Mutational analysis of a minibinder against a Striga protein

The target is a 3-N-acetylglucosaminyltransferase family protein from Striga, possibly a single domain of it. The binder is a 70-residue minibinder.

Target sequence: MARGKITLLPLSTLIILLLTSHTQGDERACAPTITQRLTGYAIMGNPQWEVTIWMGCHCDIYNLVVSCAFFGSTDPKTNPGIIQKYVENLCLINQGYPLYGYMAYKFTYAWHRVEMTPDLFELNCTNY

Starting binder: MAAFSRAERRRYYAAALEAFRRGDPAEAHRLIQRAKNRSPDGNRRLVFDNRERKTEKELEALLELLLRRR

The two are predicted to dock like this:
């Protein structure tokens, strides 16, 4: 982790950077990584996206909630057991059931791109 | 250490919502963490992103999720 950057910044910028720090495979900073790619297909005029949720650590994640403003899908294969609108701008992943460490979980939707970022989750790191 | 009952956790979550309504999200977060740590699944570390504003409806729904057992 490159720490030298924080000594060259104003205090307010340092606080913002610390609040936006990210995981680089450090198990203490275990958090889901969410990426999306176009599949190249369209369904009812909407581009199809493949979402990958990946865990780079041994911890299991429970109750994963992601931001998902205006989420919808015209893709009949979009699995409501994997992603569902929970409340307003939040979606529940896998009905709150665990996503296991070191595994990738994939699903598709067909819509405009919905930015998805983790909002709330619980880590269980005691299952070696 | 005695885990909080569901009713005790609900009281903490109600207090957290009140702190949120009066514009004190740090107090809300602290109350949520305290109740979570005293729950039957307190060994699961709660990560809660408070960098974005949530609506009261969203916060309430998240607190209900934490009361469920998984």
């Amino acid at each position: 982790m490159a720490r030298g950057k924080i000594t060259l910044l104003p205090l307010s910028t340092l606080i913002i950077l610390l609040l936006t720090s990210h995981t680089q495979g450090d198990e203490r900073a275990c958090a889901p990584t969410i990426t999306q790619r176009l599949t190249g297909y369209a369904i009812m005029g909407n581009p199809q996206w493949e979402v990958t949720i990946w865990m780079g650590c041994h911890c299991d994640i429970y109750n994963l909630v992601v931001s998902c403003a205006f989420f919808g899908s015209t893709d009949p294969k979009t699995n409501p057991g994997i992603i569902q609108k929970y409340v307003e701008n939040l979606c529940l992943i896998n009905q709150g059931y665990p996503l296991y460490g070191y595994m990738a979980y994939k699903f598709t939707y067909a819509w405009h791109r919905v930015e998805m970022t983790p909002d709330l989750f619980e880590l269980n790191c005691t299952n070696y | 250490m005695a885990a909080f009952s569901r009713a005790e956790r609900r009281r903490y979550y109600a207090a957290a919502l009140e702190a949120f309504r009066r514009g004190d999200p740090a107090e809300a977060h602290r109350l949520i963490q305290r109740a979570k740590n005293r729950s039957p699944d307190g060994n699961r570390r709660l990560v809660f992103d408070n960098r974005e504003r949530k609506t009261e409806k969203e916060l309430e729904a998240l607190l209900e999720l934490l009361l469920r057992r998984r």

The site comprises the target's D119–N124 strand, a neighboring surface including Y62, V65, Y86, V87, L90 and L92, and loop residues such as E88. The binder pairs its strand with the target's and lays its third helix across that surface. All structures and binding effects come from computational prediction, not measurement. Each trial mutates the template, the best binder so far.

1. T55A is modeled to impair binding severely. In the template, this loop threonine hydrogen-bonds to target E88 and rests against it. Alanine lacks the hydroxyl and is smaller, which may explain why no reliable complex is obtained.

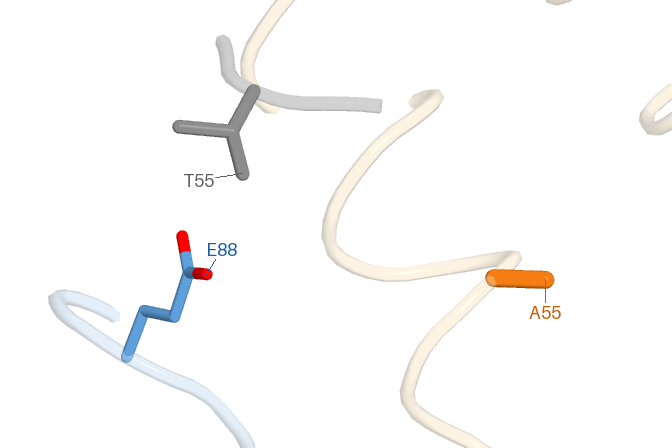
T55A overlaid on the template's pose near target E88, with the old side chain gray, the new one orange and target residues blue. Here and below, any dashes link polar atoms that lie close in one sampled model; the text goes by what most predictions agree on, which may be fewer bonds.

2. Adding R45E+F48M+D49N should make binding tighter. These strand positions keep their backbone hydrogen bonds to target L123 and D119, and M48 replaces phenylalanine against target L120. Neutral N49 now packs against D119, plausibly relieving the repulsion between aspartates, although no mutation is tested alone. This variant becomes the template.

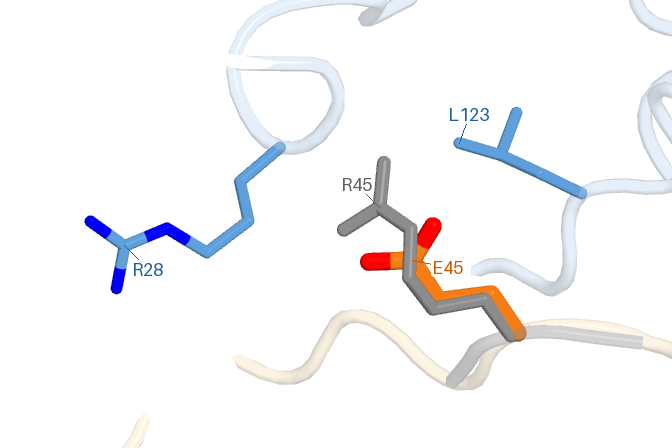
R45E with target R28 and L123.

3. With R53E+E58K+L62Y, predicted affinity falls sharply, and the binder finds no dependable placement. Binder R53 had no stable contact, E58 lay against target V87, E88 and L90, and L62 against target V65, L90 and L120. Tyrosine may be too bulky for that hydrophobic patch, but the accompanying charge reversals could also contribute.

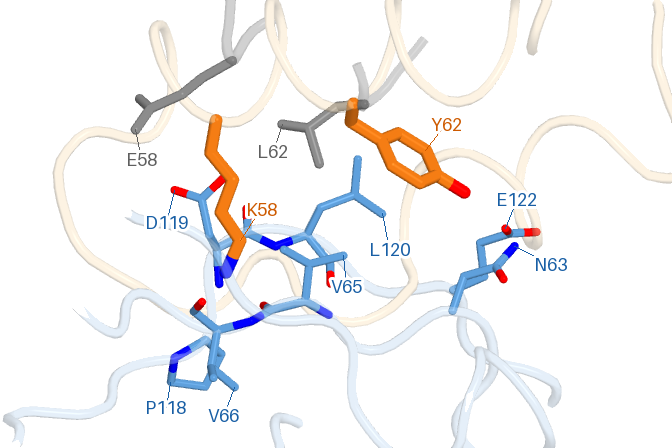
E58K+L62Y overlaid on the template's pose, with target residues including V65, D119 and L120.

4. The predicted effect of R44G is much weaker binding. The loop arginine lay against target Y62, whereas glycine holds no lasting contact and the binder docks differently. Lost packing and a more flexible loop are both plausible causes.

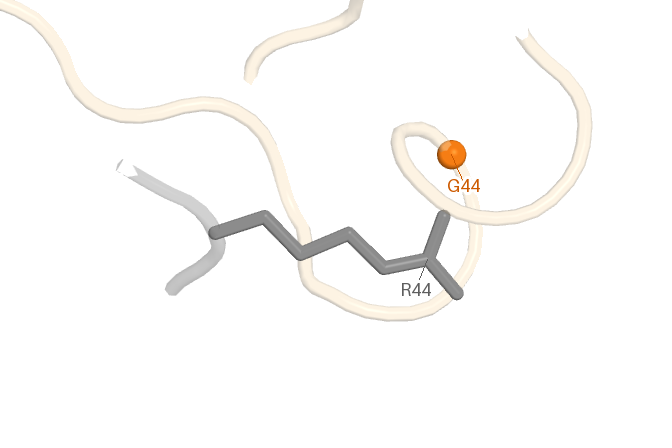
R44G, with the old binder overlaid on the new pose and no target residue close enough to draw.

5. Relative to the template, E45D+N49G+T55A is expected to bind far worse. The binder repositions, losing the backbone bonds from positions 45 and 49 to target L123 and D119, while A55 only grazes target V87. Aspartate and glycine are poor strand formers, but T55A was already damaging alone and may suffice.

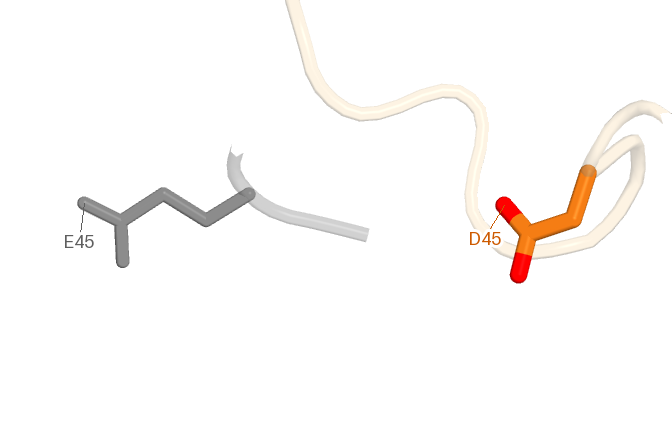
E45D, with the old binder overlaid on the new pose and no target residue within drawing range.

6. In the model, E58D+A61V+R68M greatly weakens binding. The shorter D58 still touches target V87 and L90 but loses E88 and the hydrogen bond to the N89 backbone. V61 keeps its packing but not the backbone bond to target Y86, and position 68 remains marginal. Binder T55 and K57 also leave E88, suggesting that the helix and preceding loop sit less well.

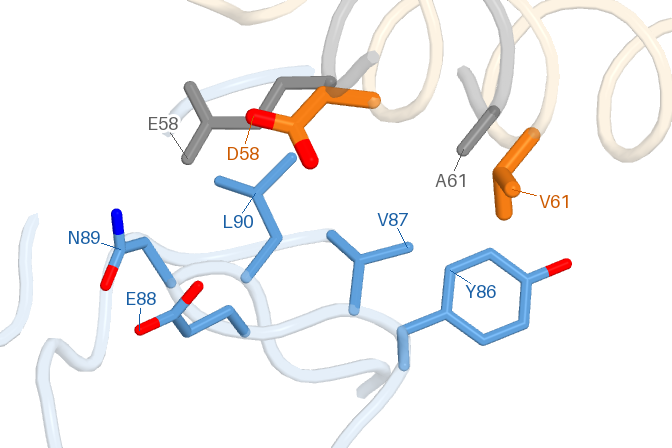
E58D+A61V with target Y86, V87, E88, N89 and L90.

7. Introducing K36M+D41P+T55S should make binding much weaker. Methionine removes the second helix's salt bridge to target E122, and P41 contacts target R28 instead of brushing E122. S55 preserves the hydrogen bond to target E88 but not the packing. The lost charge pair is one possible cause among several.

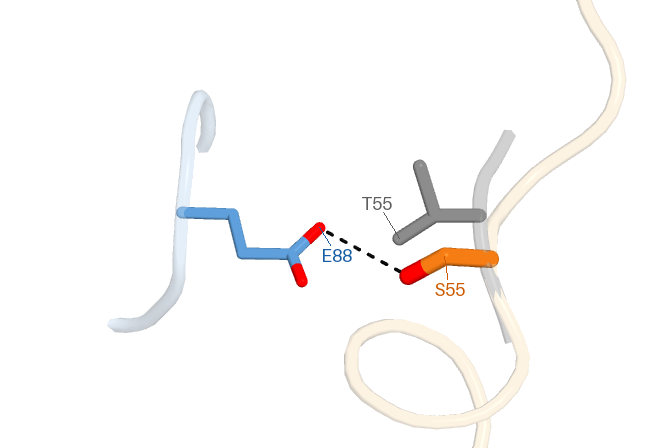
T55S with target E88.

8. With T55I, computed affinity drops steeply, and no convincing complex forms. Isoleucine is branched like threonine but larger, and cannot hydrogen-bond to target E88 through its side chain. Together with T55A, this suggests that nonpolar residues suit this position poorly in the current template.

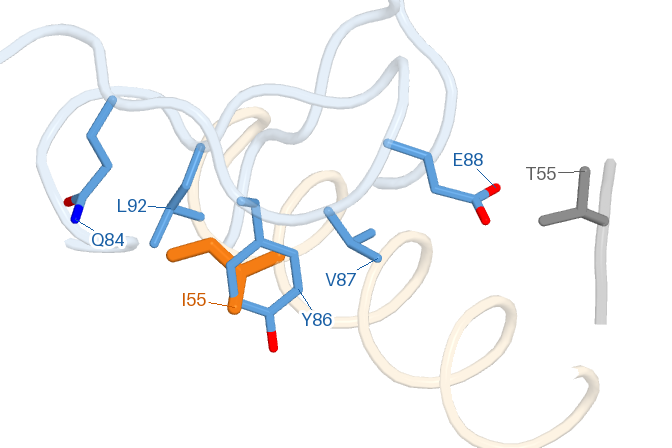
T55I overlaid on the template's pose, with target residues including Y86, V87 and E88.

9. The forecast for V47W+M48W+L65M is far poorer binding, with the binder's position left unresolved. Binder V47 paired with target F121, M48 touched L120, and L65 touched N63, Y86 and L92. Adjacent tryptophans may overcrowd the strand, though the helix mutation cannot be excluded.

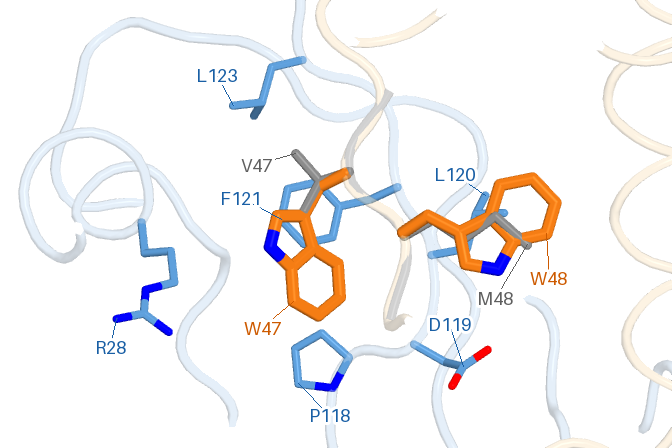
V47W+M48W with target residues including L120, F121 and L123.

10. Compared with the template, N49F+K57R+A61V probably binds much worse. F49 trades the backbone bond to target D119 for contact with L120, R57 leaves target E88, and V61 again loses the bond to target Y86. The binder shifts, with L46 now pairing with target L123 and K36 losing its salt bridge, which suggests a less favorable strand alignment.

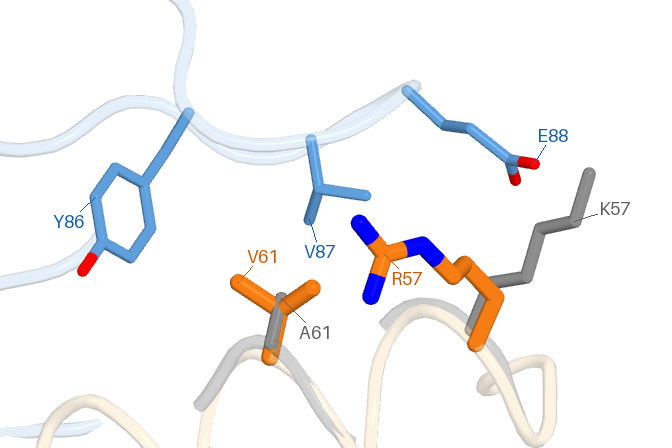
A61V+K57R with target Y86, V87 and E88.

11. R69G is modeled to enhance binding. This arginine near the C-terminus had no persistent contact, and glycine only skims target N63. The gains lie elsewhere: binder R44 reaches target E122, N49 hydrogen-bonds to the target P118 backbone, and N50 to target D119. Local contacts do not explain these distant changes. R69G is carried forward.

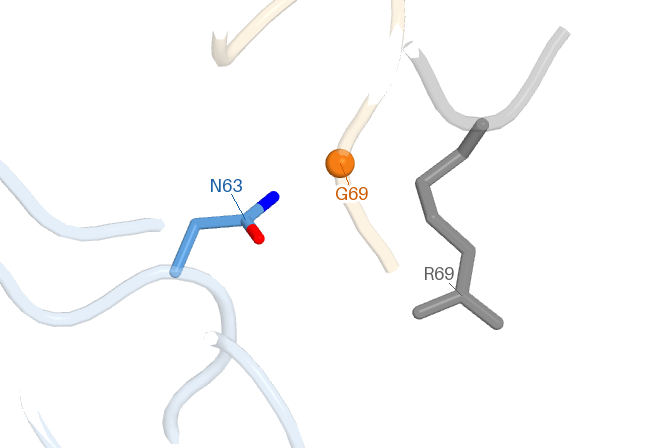
R69G near target N63, with the old binder overlaid on the new pose.

12. Adding P25V+T55S+K57E should weaken binding greatly. Position 25 stays away from the target, while S55 and E57 both lose hold of target E88, and the salt bridge from binder K36 to target E122 disappears. Weakened anchoring on both sides of the strand is a possible explanation.

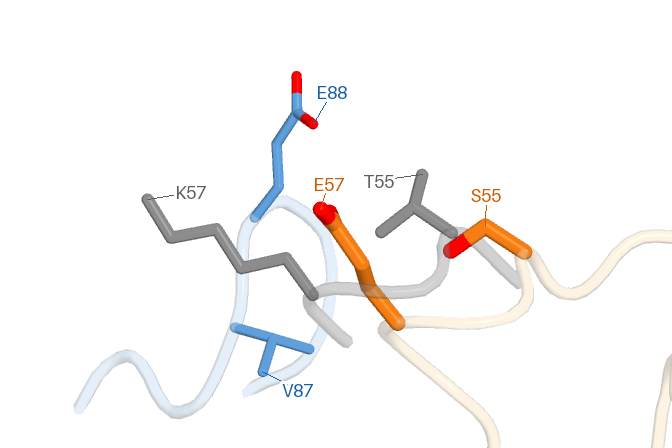
K57E+T55S with target V87 and E88.

13. With R44S+E45S+A61G, predicted affinity falls substantially. Serine gives up R44's packing on target Y62 and E122 and scarcely reaches L123. S45 and G61 retain their backbone bonds but lose packing on target L123 and on Y86 and V87, respectively. The K36 salt bridge is also lost. These smaller residues probably leave the interface underfilled.

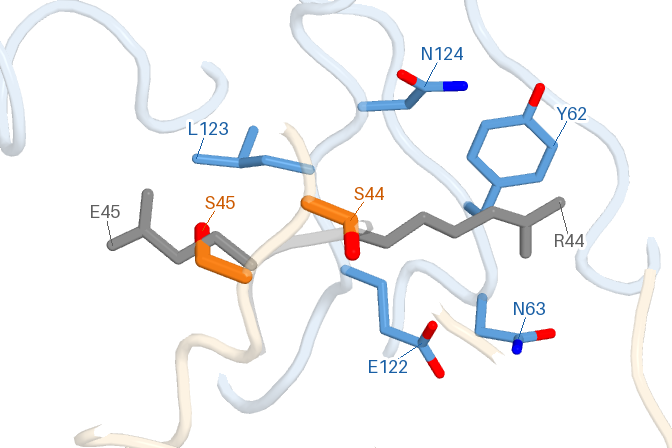
E45S+R44S with target residues including Y62, E122 and L123.

14. The computed result for R51L+K57E+E58Q is improved binding. Position 51 remains outside the interface. Q58 keeps the packing on target V87 and L90 and hydrogen-bonds to the E88 backbone, plausibly helping by shedding a negative charge. However, E57, now against V87, brings another close to E88, so the cause is uncertain. Binder R44 gains target N124, while N50 loses its bond to D119 and T55 leaves E88, showing that this last contact is dispensable here. This variant becomes the template.

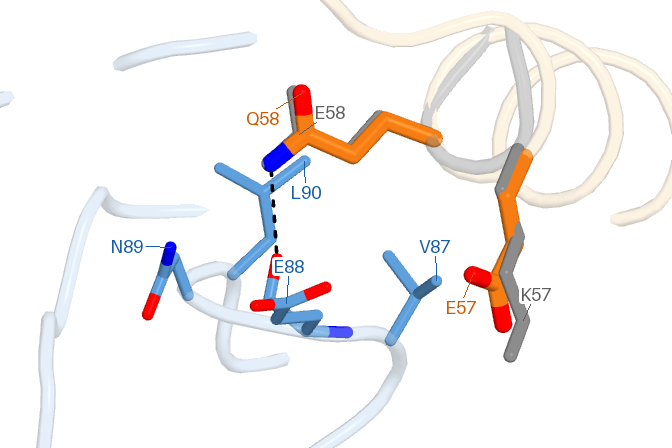
E58Q+K57E with target V87, E88, N89 and L90.

15. Against the template, L46P+V47A+E57Y is predicted to bind far worse, and no trustworthy arrangement emerges. Binder L46 lay on target L120, V47 paired with F121, and E57 touched V87. Proline lacks a backbone NH and may disrupt the strand, while alanine offers less packing, but neither effect is separated from E57Y.

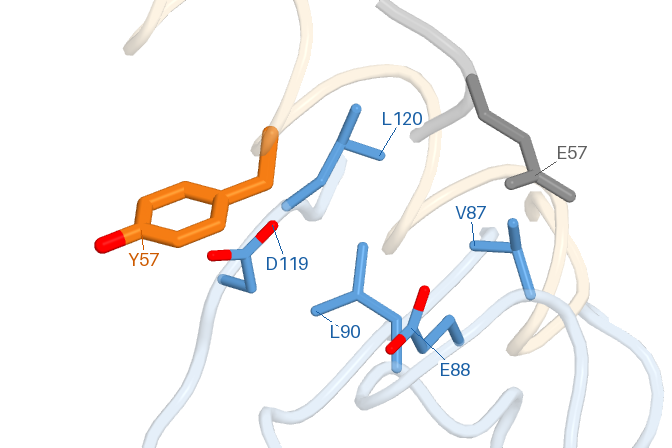
E57Y overlaid on the template's pose, with target residues including V87, E88 and L90.

16. R44K appears in the model to leave binding about the same. Lysine retains contact with target Y62, L123 and N124, though not E122. Given the glycine and serine variants, a long, positively charged side chain seems to suit this position. The template keeps arginine.

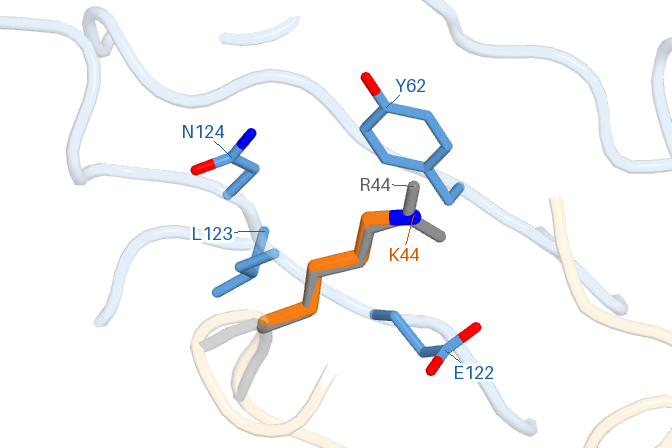
R44K with target Y62, E122, L123 and N124.

The best design, from trial 14, carries R45E+F48M+D49N+R51L+K57E+E58Q+R69G. It has a confidently modeled interface and is predicted to bind far better than the starting binder.

Final binder: MAAFSRAERRRYYAAALEAFRRGDPAEAHRLIQRAKNRSPDGNRELVMNNLERKTEEQLEALLELLLRGR

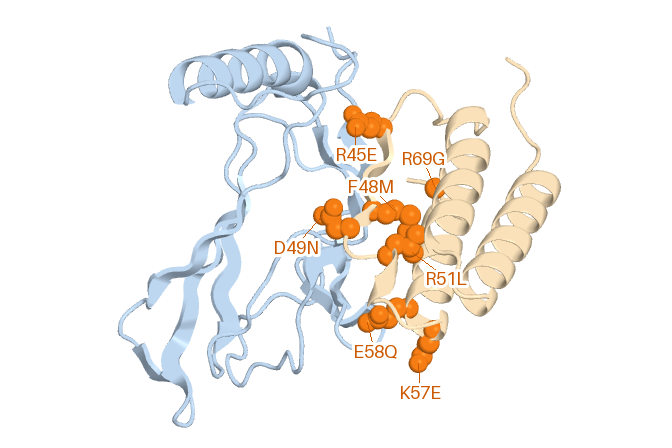
The final complex, with the target pale blue, the binder pale orange and side chains differing from the start as orange spheres.

For this target, the predictions favor an intact binder strand at positions 45–49, paired with target L123, F121 and D119. It carries moderately sized hydrophobic residues at 46–48 against L120 and F121, and neutral asparagine at 49. Arginine or lysine at 44 covers target Y62, while binder K36 and K54 form salt bridges to target E122 and D119. On the third helix, the favored residues are glutamine at 58, alanine at 61 and leucine at 62 and 65, covering target Y86, V87, L90 and L92. Threonine at 55 and glycine at 69 are also favored, although their final contacts do not explain why.

The clearest changes to avoid are alanine or isoleucine at 55 and glycine at 44. Proline, glycine or bulky aromatic replacements in the strand, loss of K36, and larger or smaller residues at 61 also look unfavorable, but that evidence comes only from combined mutations.